Researcher: The antibody Fv covers a surface of Clostridia methylglyoxal synthase where helices bearing charged residues and threonines meet loops with exposed aromatic side chains and glutamines.

The target is: MNVGLVAHDAKKMLMQNLCIAYQDILRKHTLYATATTGKVIEEVTNLSIHKFQVGHFGGMHQIGALIQNNEIDLLIFLQDPDNKQRTQGFYDVLNLCDKHNIPCATNLPTAEALIMALDRGDLDWREMYK

The starting binder is: VH: EVQLQQSGPDLVKPGASVKISCKTSGYSSIYFYFHWVKQSHGKSLEWIGGILLYFGEASYNQKFKDKATMTVDKSSSTGYMELRSLTSEDSAVYYCTRSPTMDSYEQYFEYWGQGTLVTVSS VL: DIQMTQTTSSLSASLGDRVTITCSASQGIDKALNWYQQKPDGTVKLLIYYASQLQSGVPSRFSGSGSGTDYSLTISNLEPEDIATYYCQQGYSYPRTFGGGTKLEIK

Here is the predicted structure of the unmutated complex.
């Protein structure tokens, strides 16, 4: 399964903690992340992450393209609810997930629940739509 | 609110080096880029480069890669830019600015320092 | 490198006017276009990011629009504090590049 990992800047330490806790599950899958999110995860885990390049088209556009092509099976996007300047890009990503029936977690409890569902095979139905 | 305080103006001789500091104050995430921008008198703004505070990883405008060196001190949330082998062409105001990490759709410069005047005299 | 062009280098308008400043990119930048205000004292502020998103604390009389290569900043109901130079900047690819600036003067 292809798993996207994104965290707003205030949530990057929370993303590190999540990935430490579930790395035995996550390592079984193909992981994509935006550049800085991917680097902070790799700092504290042994996960292999496909990181998008800095400086050419922002990382949200790159993950958005995979979502639009139905190539992401689970998105974990730990958002900052106190960020009054959230970009249209955040909302566009959520809308793309809804358009492709992609499970999406925007907070820690939902992310944990969906990672456990991933490990149980509850998301394997996505292969029938590709 | 986040504020960027730059070091004061410098008058320097040709061939010397100068190091400009930029200190972040106010509550903020530790995940951001410092960027440096040059403005020669009466001219537009030129991006020199950006450096990620957390990992110290820098990207330079090719035009400035042999002129500027950016460094950071994560513990004090301070960025530095050293300009070397100064000539009169380096006389300018230098701004520090911040952007979020590249986890957004694009890169914008959210907070700006007051600018530092560097004057290279003969 | 992506070249950013502001063809109007200076502009005069009356208080209360609607003013539009334009910016074009040498290639498509997918709305990765930002606007900055530089006051005469050198102070620089972000006004608009992602072509149309208003930065916190910026008055609602400022707005941005555009897509592809062509972008604009509009100031409705011009006020005295709007005397400044306005720069566009692309955040699409490295190196980040700025337009030449448009100086706004009030008659």
């Amino acid at each position: 399964m292809n798993v996207g990992l994104v965290a707003h800047d205030a949530k990057k330490m929370l993303m590190q903690n999540l990935c430490i806790a579930y790395q035995d599950i996550l390592r079984k899958h193909t992981l994509y992340a935006t550049a800085t999110t991917g680097k902070v995860i790799e700092e504290v885990t042994n996960l292999s992450i496909h990181k998008f390049q800095v400086g050419h088209f922002g990382g949200m556009h790159q993950i958005g393209a995979l979502i639009q092509n139905n190539e992401i099976d689970l998105l974990i996007f730990l958002q900052d609810p106190d960020n009054k300047q959230r970009t249209q890009g955040f909302y566009d990503v959520l809308n793309l997930c809804d358009k492709h029936n992609i499970p999406c977690a925007t907070n820690l409890p939902t992310a944990e629940a969906l990672i456990m569902a991933l490990d149980r095979g509850d998301l394997d139905w996505r292969e029938m739509y590709k | 609110e986040v504020q960027l305080q730059q070091s004061g103006p410098d008058l320097v001789k040709p061939g010397a080096s100068v190091k400009i500091s930029c200190k972040t104050s106010g509550y903020s995430s530790i995940y951001f880029y410092f960027h440096w921008v040059k403005q020669s008198h009466g001219k537009s703004l030129e991006w020199i480069g950006g450096i990620l505070l957390y990992f110290g990883e820098a990207s330079y405008n090719q035009k400035f890669k042999d002129k500027a060196t950016m460094t950071v001190d994560k513990s004090s949330s301070t960025g530095y830019m050293e300009l070397r082998s100064l000539t009169s062409e380096d006389s300018a105001v230098y701004y520090c600015t911040r952007s979020p990490t590249m986890d957004s759709y694009e890169q914008y410069f959210e907070y700006w320092g007051q600018g530092t005047l560097v004057t290279v005299s003969s | 490198d992506i070249q950013m062009t502001q063809t109007t280098s200076s502009l005069s308008a009356s208080l209360g006017d609607r003013v539009t400043i334009t910016c074009s990119a040498s290639q498509g930048i997918d709305k990765a276009l930002n606007w900055y205000q530089q006051k005469p004292d050198g102070t620089v502020k972000l006004l608009i990011y992602y072509a149309s998103q208003l930065q916190s604390g910026v008055p609602s009389r400022f707005s941005g629009s555009g897509s592809g290569t062509d972008y604009s900043l509009t100031i409705s109901n011009l006020e005295p504090e709007d005397i400044a130079t306005y720069y566009c900047q692309q955040g699409y690819s490295y190196p980040r590049t700025f337009g030449g600036g448009t100086k706004l003067e009030i008659k």

Modeller: All structures and outcomes here are computed, with nothing measured in a lab. Numbering runs sequentially along each chain, without an antibody scheme.

Researcher: Heavy-chain Tyr33 grazes target Thr36 and Val54. What's the predicted binding outcome of Tyr33 to Trp?

Modeller: A large reduction. No reliable pose emerges, perhaps because the larger ring does not fit.

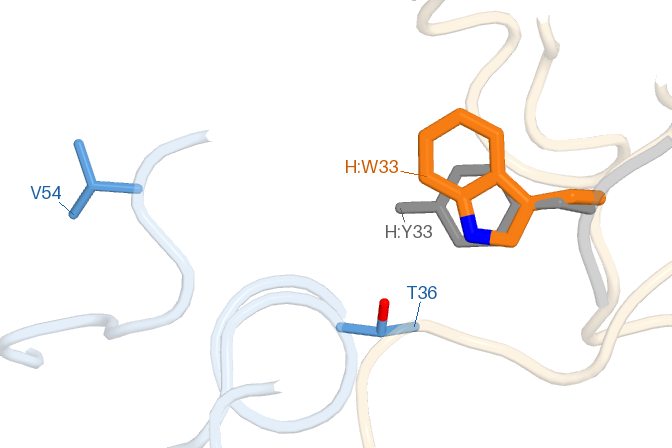
Heavy-chain Tyr33 to Trp, old side chain gray and new orange, with target Thr36 and Val54 in blue. These views use one predicted model apiece and draw its polar contacts as dashes; some don't hold up in repeat predictions, and the text doesn't count them.

Researcher: Heavy-chain Tyr31, in CDR-H1, rests against target Asp9, Lys12 and Val40. Does Tyr31 to Pro weaken the interaction?

Modeller: Yes, the predicted interaction weakens sharply, with no dependable pose. Proline probably sacrifices the ring's packing and may distort the loop.

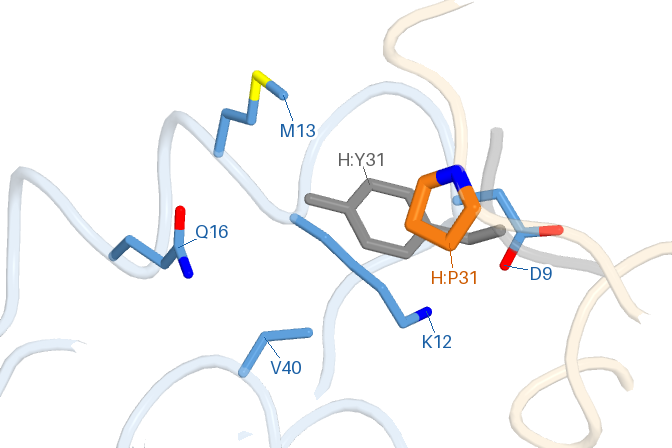
Heavy-chain Tyr31 to Pro, with target Asp9, Lys12 and Val40.

Researcher: Light-chain Tyr49 hydrogen-bonds to target Gln85's backbone, while light-chain Tyr92 packs and pairs backbones with target Phe57. Do Tyr49 to Phe and Tyr92 to Trp impair binding?

Modeller: No, predicted binding is about the same, and the baseline stays. Phe49 loses the hydrogen bond, while Trp92 keeps its predecessor's contacts and adds target His61, possibly compensating.

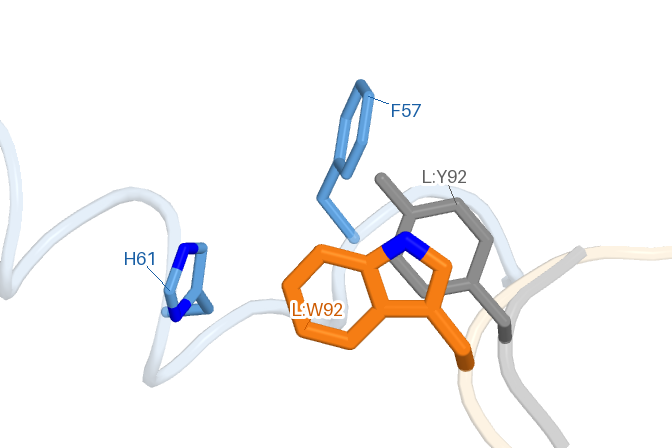
Light-chain Tyr92 to Trp, with target Phe57 and His61.

Researcher: What comes of light-chain Tyr49 to Thr alone, replacing that framework contact with target Gln85's backbone?

Modeller: A predicted improvement, and this design becomes the baseline. Thr49 hydrogen-bonds to and packs against Gln85. Light-chain Gln55 also packs there, and light-chain Gln53 bonds to the backbones of target Gln85 and Gln88. The smaller residue may let this target loop settle closer.

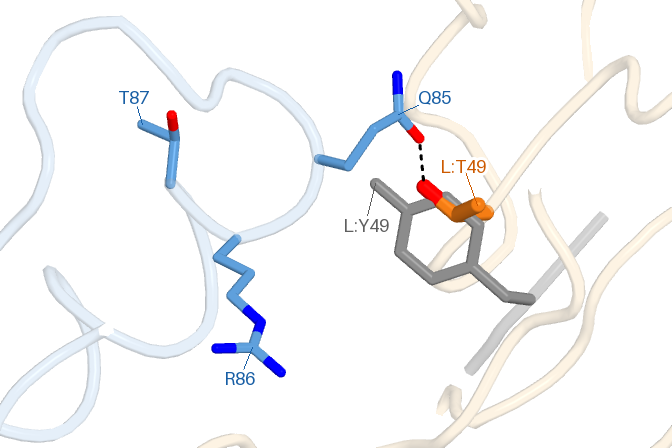
Light-chain Tyr49 to Thr, with target Gln85, Arg86 and Thr87.

Researcher: Heavy-chain Ser29 skims target Asp9, and heavy-chain Tyr31 covers target Asp9, Lys12 and Val40. Do Ser29 to Asn and Tyr31 to Arg weaken the interaction?

Modeller: Yes, greatly in the prediction, leaving no trustworthy pose. Losing Tyr31's ring is again a plausible cause, though Asn29 may contribute.

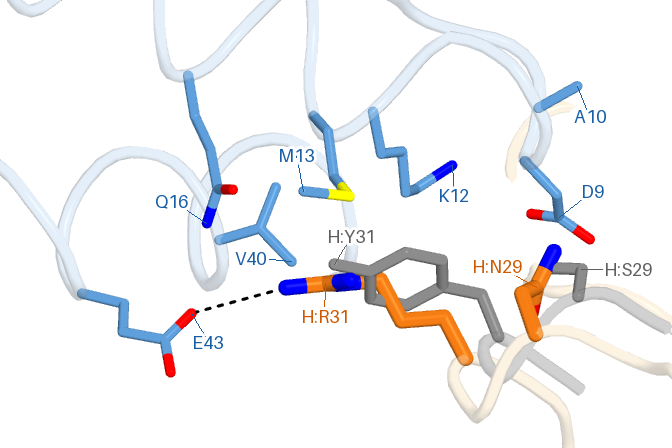
Heavy-chain Tyr31 to Arg and Ser29 to Asn, with target Asp9, Lys12 and Val40.

Researcher: Heavy-chain Thr101 hydrogen-bonds to target Asp9, Lys12 and Arg86 and touches Thr36; light-chain Asp30 lies against target His61. Do Thr101 to Val and Asp30 to Asn impair binding?

Modeller: Yes, predicted binding is severely impaired, and the pose becomes uncertain. Valine lacks threonine's hydroxyl, which may matter beside charged residues, but the substitutions' effects are not separated.

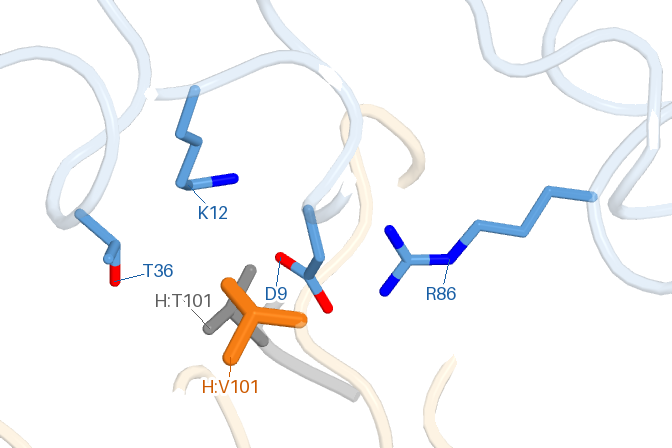
Heavy-chain Thr101 to Val, laid onto the earlier pose, with target Asp9, Lys12, Thr36 and Arg86.

Researcher: Heavy-chain Met102, in CDR-H3, brushes target Gly58 and Gly59; light-chain Tyr94 sits on target Gly55. What's the outcome of Met102 to Asp with Tyr94 to Leu?

Modeller: Better predicted binding, so both enter the baseline. Asp102 hydrogen-bonds to target Thr36 and the backbones of Ala35 and Thr36, while Leu94 touches target Gly55 and Phe57. A carboxylate suits the free backbone NH groups at a helix's start, which may explain the gain, though this pair alone cannot assign credit.

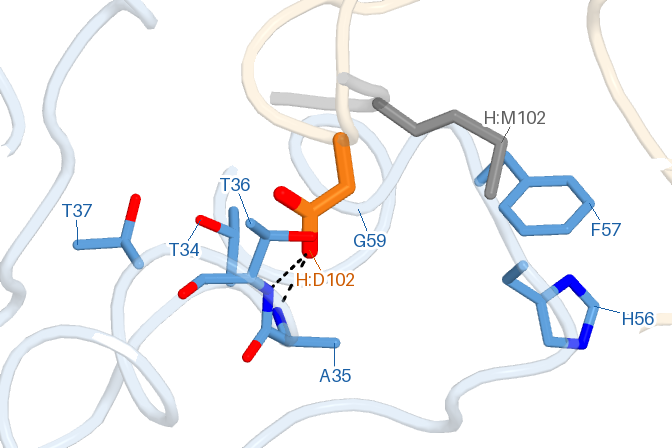
Heavy-chain Met102 to Asp, with target Thr34, Ala35, Thr36 and Phe57.

Researcher: Heavy-chain Thr101 bonds to target Asp9 and Lys12; heavy-chain Tyr105 nestles among target Met60, His61, Gly89 and Val93. Do Thr101 to Ala and Tyr105 to Asp weaken the interaction?

Modeller: Yes, the modelled interaction weakens. Ala101 hydrogen-bonds only through its backbone, Asp105 finds no lasting partner, and heavy-chain Asp102 loses its bonds to the helix backbone. A short acid probably suits Tyr105's largely nonpolar site poorly, but either substitution could contribute.

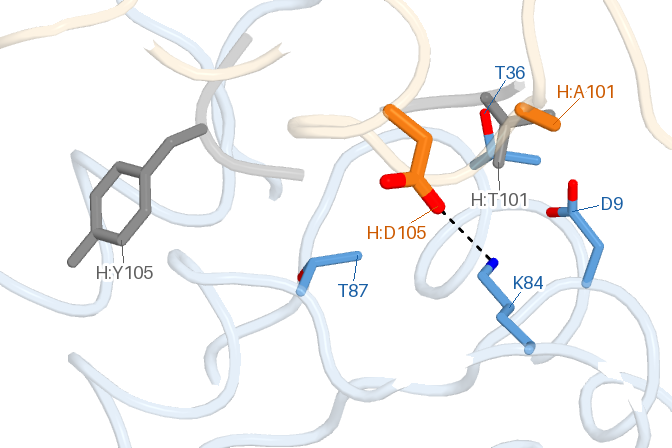
Heavy-chain Tyr105 to Asp and Thr101 to Ala, the old binder laid onto the new pose, with target Asp9, Thr36, Lys84 and Thr87.

Researcher: Heavy-chain Glu57 packs and forms a salt bridge with target Lys39; heavy-chain Ser99 has no consistent target contact. Do Glu57 to Asp and Ser99 to Gly impair binding?

Modeller: No, they improve predicted binding and join the baseline. Asp57 keeps the salt bridge without the packing, and Gly99 gains no partner. These contacts don't explain the gain.

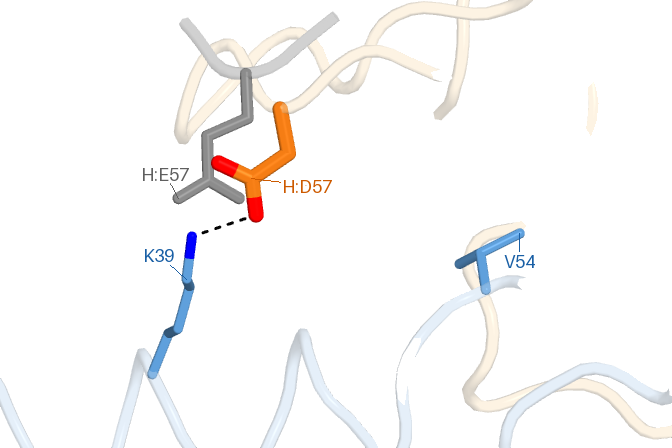
Heavy-chain Glu57 to Asp, with target Lys39 and Val54.

Researcher: Light-chain Thr49 has no stable target contact in this baseline. What's the outcome of reverting Thr49 to Tyr?

Modeller: No meaningful predicted shift, so Thr49 stays. Tyrosine only grazes target Lys84. Threonine's earlier advantage apparently depends on the surrounding design.

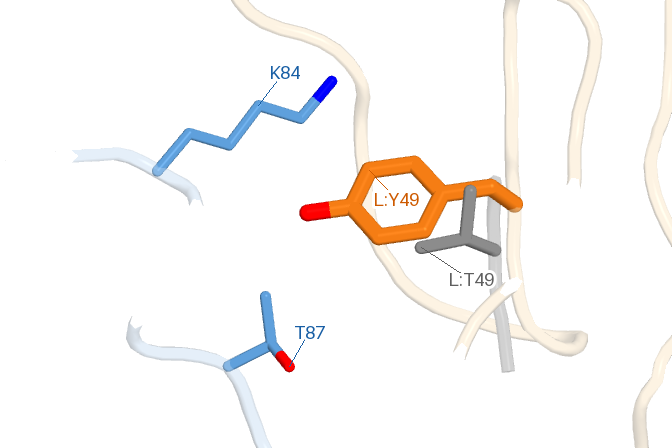
Light-chain Thr49 to Tyr, with target Lys84 and Thr87.

Researcher: Light-chain Asp30 now also lacks a regular partner. Does Asp30 to Gly weaken the interaction?

Modeller: No, the predicted interaction is essentially unaffected, and the baseline stands. Gly30 makes no lasting contact, though light-chain Gln53 picks up target Gln88. Position 30 seems peripheral here.

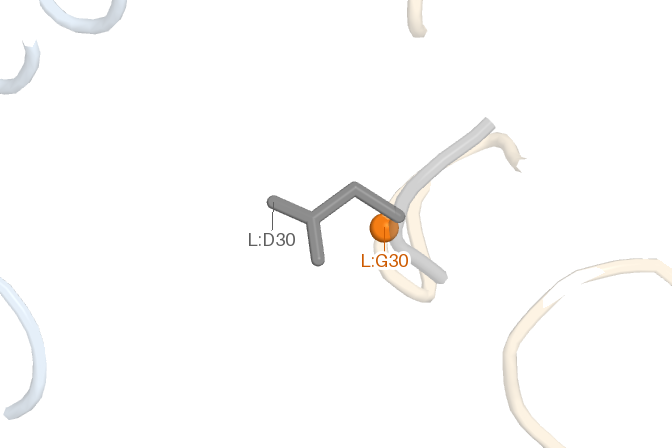
Light-chain Asp30 to Gly, with no target residue close enough to draw.

Researcher: Heavy-chain Asp103, near target Asp9, forms a salt bridge with target Lys12, bonds to Thr34 and Thr37, and touches Val6. Light-chain Ser56 has no settled contact. Do Asp103 to Arg and Ser56 to Gly impair binding?

Modeller: Yes, predicted binding falls steeply. The pose shifts, Arg103 bonds to target His8 instead, and Gly56 remains unengaged. A bulky positive residue beside target Lys12 is the likelier cause, though not isolated.

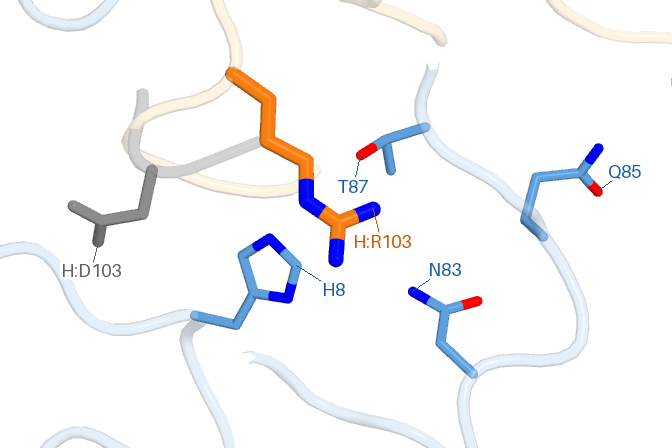
Heavy-chain Asp103 to Arg, the old binder laid onto the new pose, with target His8, Asn83, Gln85 and Thr87.

Researcher: Heavy-chain Asp102 hydrogen-bonds with target Ala35, Thr36 and Met60. What's the outcome of reverting Asp102 to Met?

Modeller: A large reduction in predicted binding. Methionine leans on target Val54 and Gly58 and loses those bonds. This single substitution isolates aspartate's value, probably its grip on the helix's start.

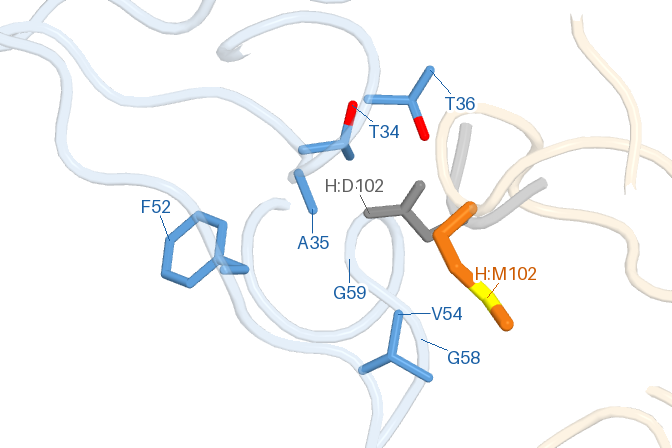
Heavy-chain Asp102 to Met, with target Ala35, Thr36, Val54 and Gly58.

Researcher: Does heavy-chain Asp102 to Phe, at that same contact with target Ala35 and Thr36, weaken the interaction?

Modeller: Yes, it is predicted to be far weaker. Phenylalanine meets target Val54 and pairs backbones with Gly59, but nonpolar bulk apparently cannot replace the carboxylate's bonds. Asp102 stays.

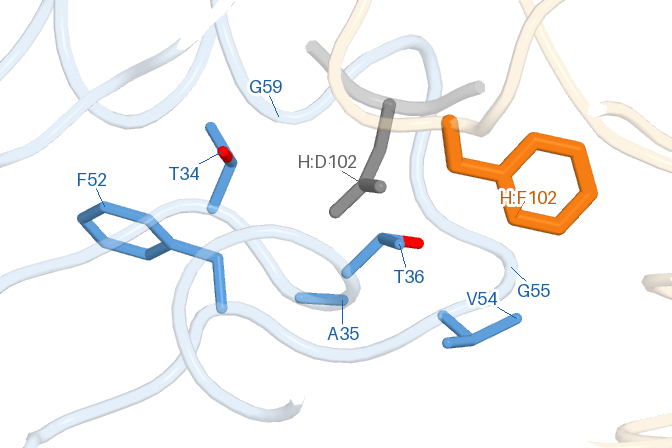
Heavy-chain Asp102 to Phe, with target Ala35, Thr36, Val54 and Gly59.

Researcher: Light-chain Gly91, in CDR-L3, makes no persistent target contact. Does Gly91 to Ser impair binding?

Modeller: No, predicted binding is left intact, and the baseline is unchanged. Serine just reaches target Phe57, and light-chain Tyr50 adds packing against target Gly89, seemingly too little to matter.

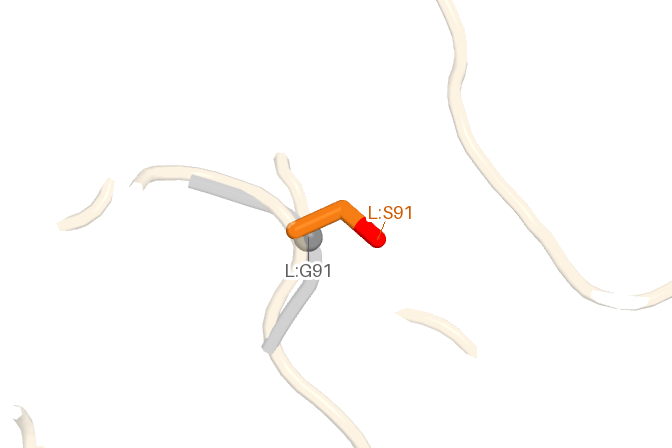
Light-chain Gly91 to Ser, with no target residue near enough to show.

Researcher: Light-chain Ser93 skims target His56, and light-chain Leu94 rests on target Gly55. What's the outcome of Ser93 to Tyr with Leu94 to Tyr?

Modeller: A predicted improvement, and both are kept. Both rings pack against target His56 and Phe57; Tyr94 also touches target Val54 and pairs backbones with His56. Broader aromatic coverage of this loop probably helps, though neither substitution earns sole credit.

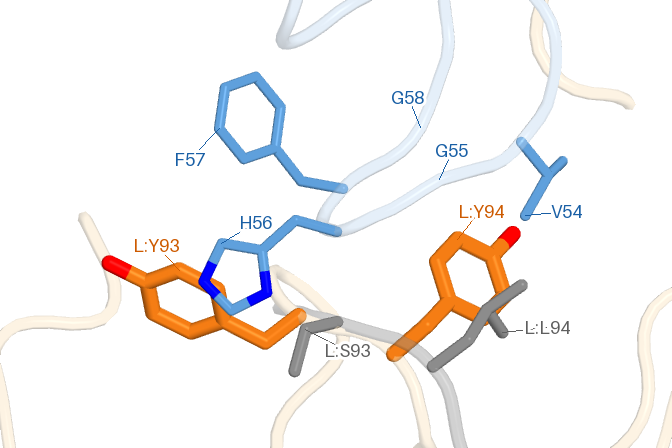
Light-chain Ser93 to Tyr and Leu94 to Tyr, with target Val54, Gly55, His56 and Phe57.

Researcher: Which design is best overall?

Modeller: That one, with a confidently modelled interface and far better predicted binding than the start. It carries heavy-chain Glu57 to Asp, Ser99 to Gly and Met102 to Asp, plus light-chain Tyr49 to Thr and Ser93 to Tyr.

Its sequence is: VH: EVQLQQSGPDLVKPGASVKISCKTSGYSSIYFYFHWVKQSHGKSLEWIGGILLYFGDASYNQKFKDKATMTVDKSSSTGYMELRSLTSEDSAVYYCTRGPTDDSYEQYFEYWGQGTLVTVSS VL: DIQMTQTTSSLSASLGDRVTITCSASQGIDKALNWYQQKPDGTVKLLITYASQLQSGVPSRFSGSGSGTDYSLTISNLEPEDIATYYCQQGYYYPRTFGGGTKLEIK

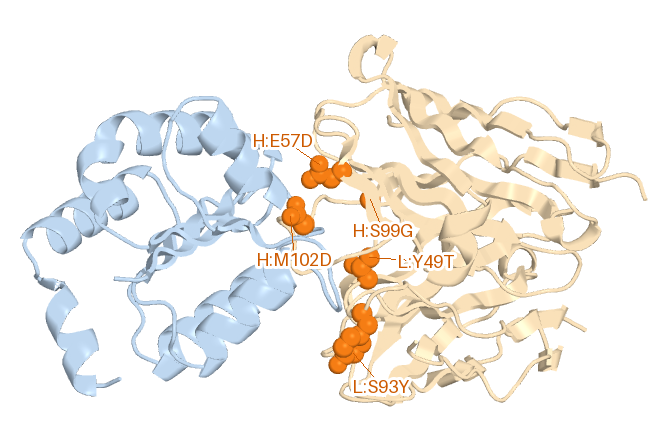
The final complex, target pale blue and binder pale orange, with side chains that differ from the start as orange spheres.

Researcher: What does this target want from a binder?

Modeller: The predictions favor short acids in CDR-H3: most clearly heavy-chain Asp102 at target Ala35 and Thr36, and probably heavy-chain Asp103 at target Lys12, Thr34 and Thr37. Around them, they favor tyrosines: heavy-chain Tyr31 over target Lys12 and Val40, heavy-chain Tyr105 against target Met60 and Val93, and light-chain Tyr93 and Tyr94 on target His56 and Phe57. The best design also keeps an acid at heavy-chain 57, facing target Lys39, and threonine at heavy-chain 101.

On the heavy chain, they disfavor large nonpolar residues at 102, tryptophan at 33 and proline at 31. Arginine at 31 or 103, aspartate at 105 and losing the hydroxyl at 101 also look unfavorable, though that evidence comes only from paired substitutions.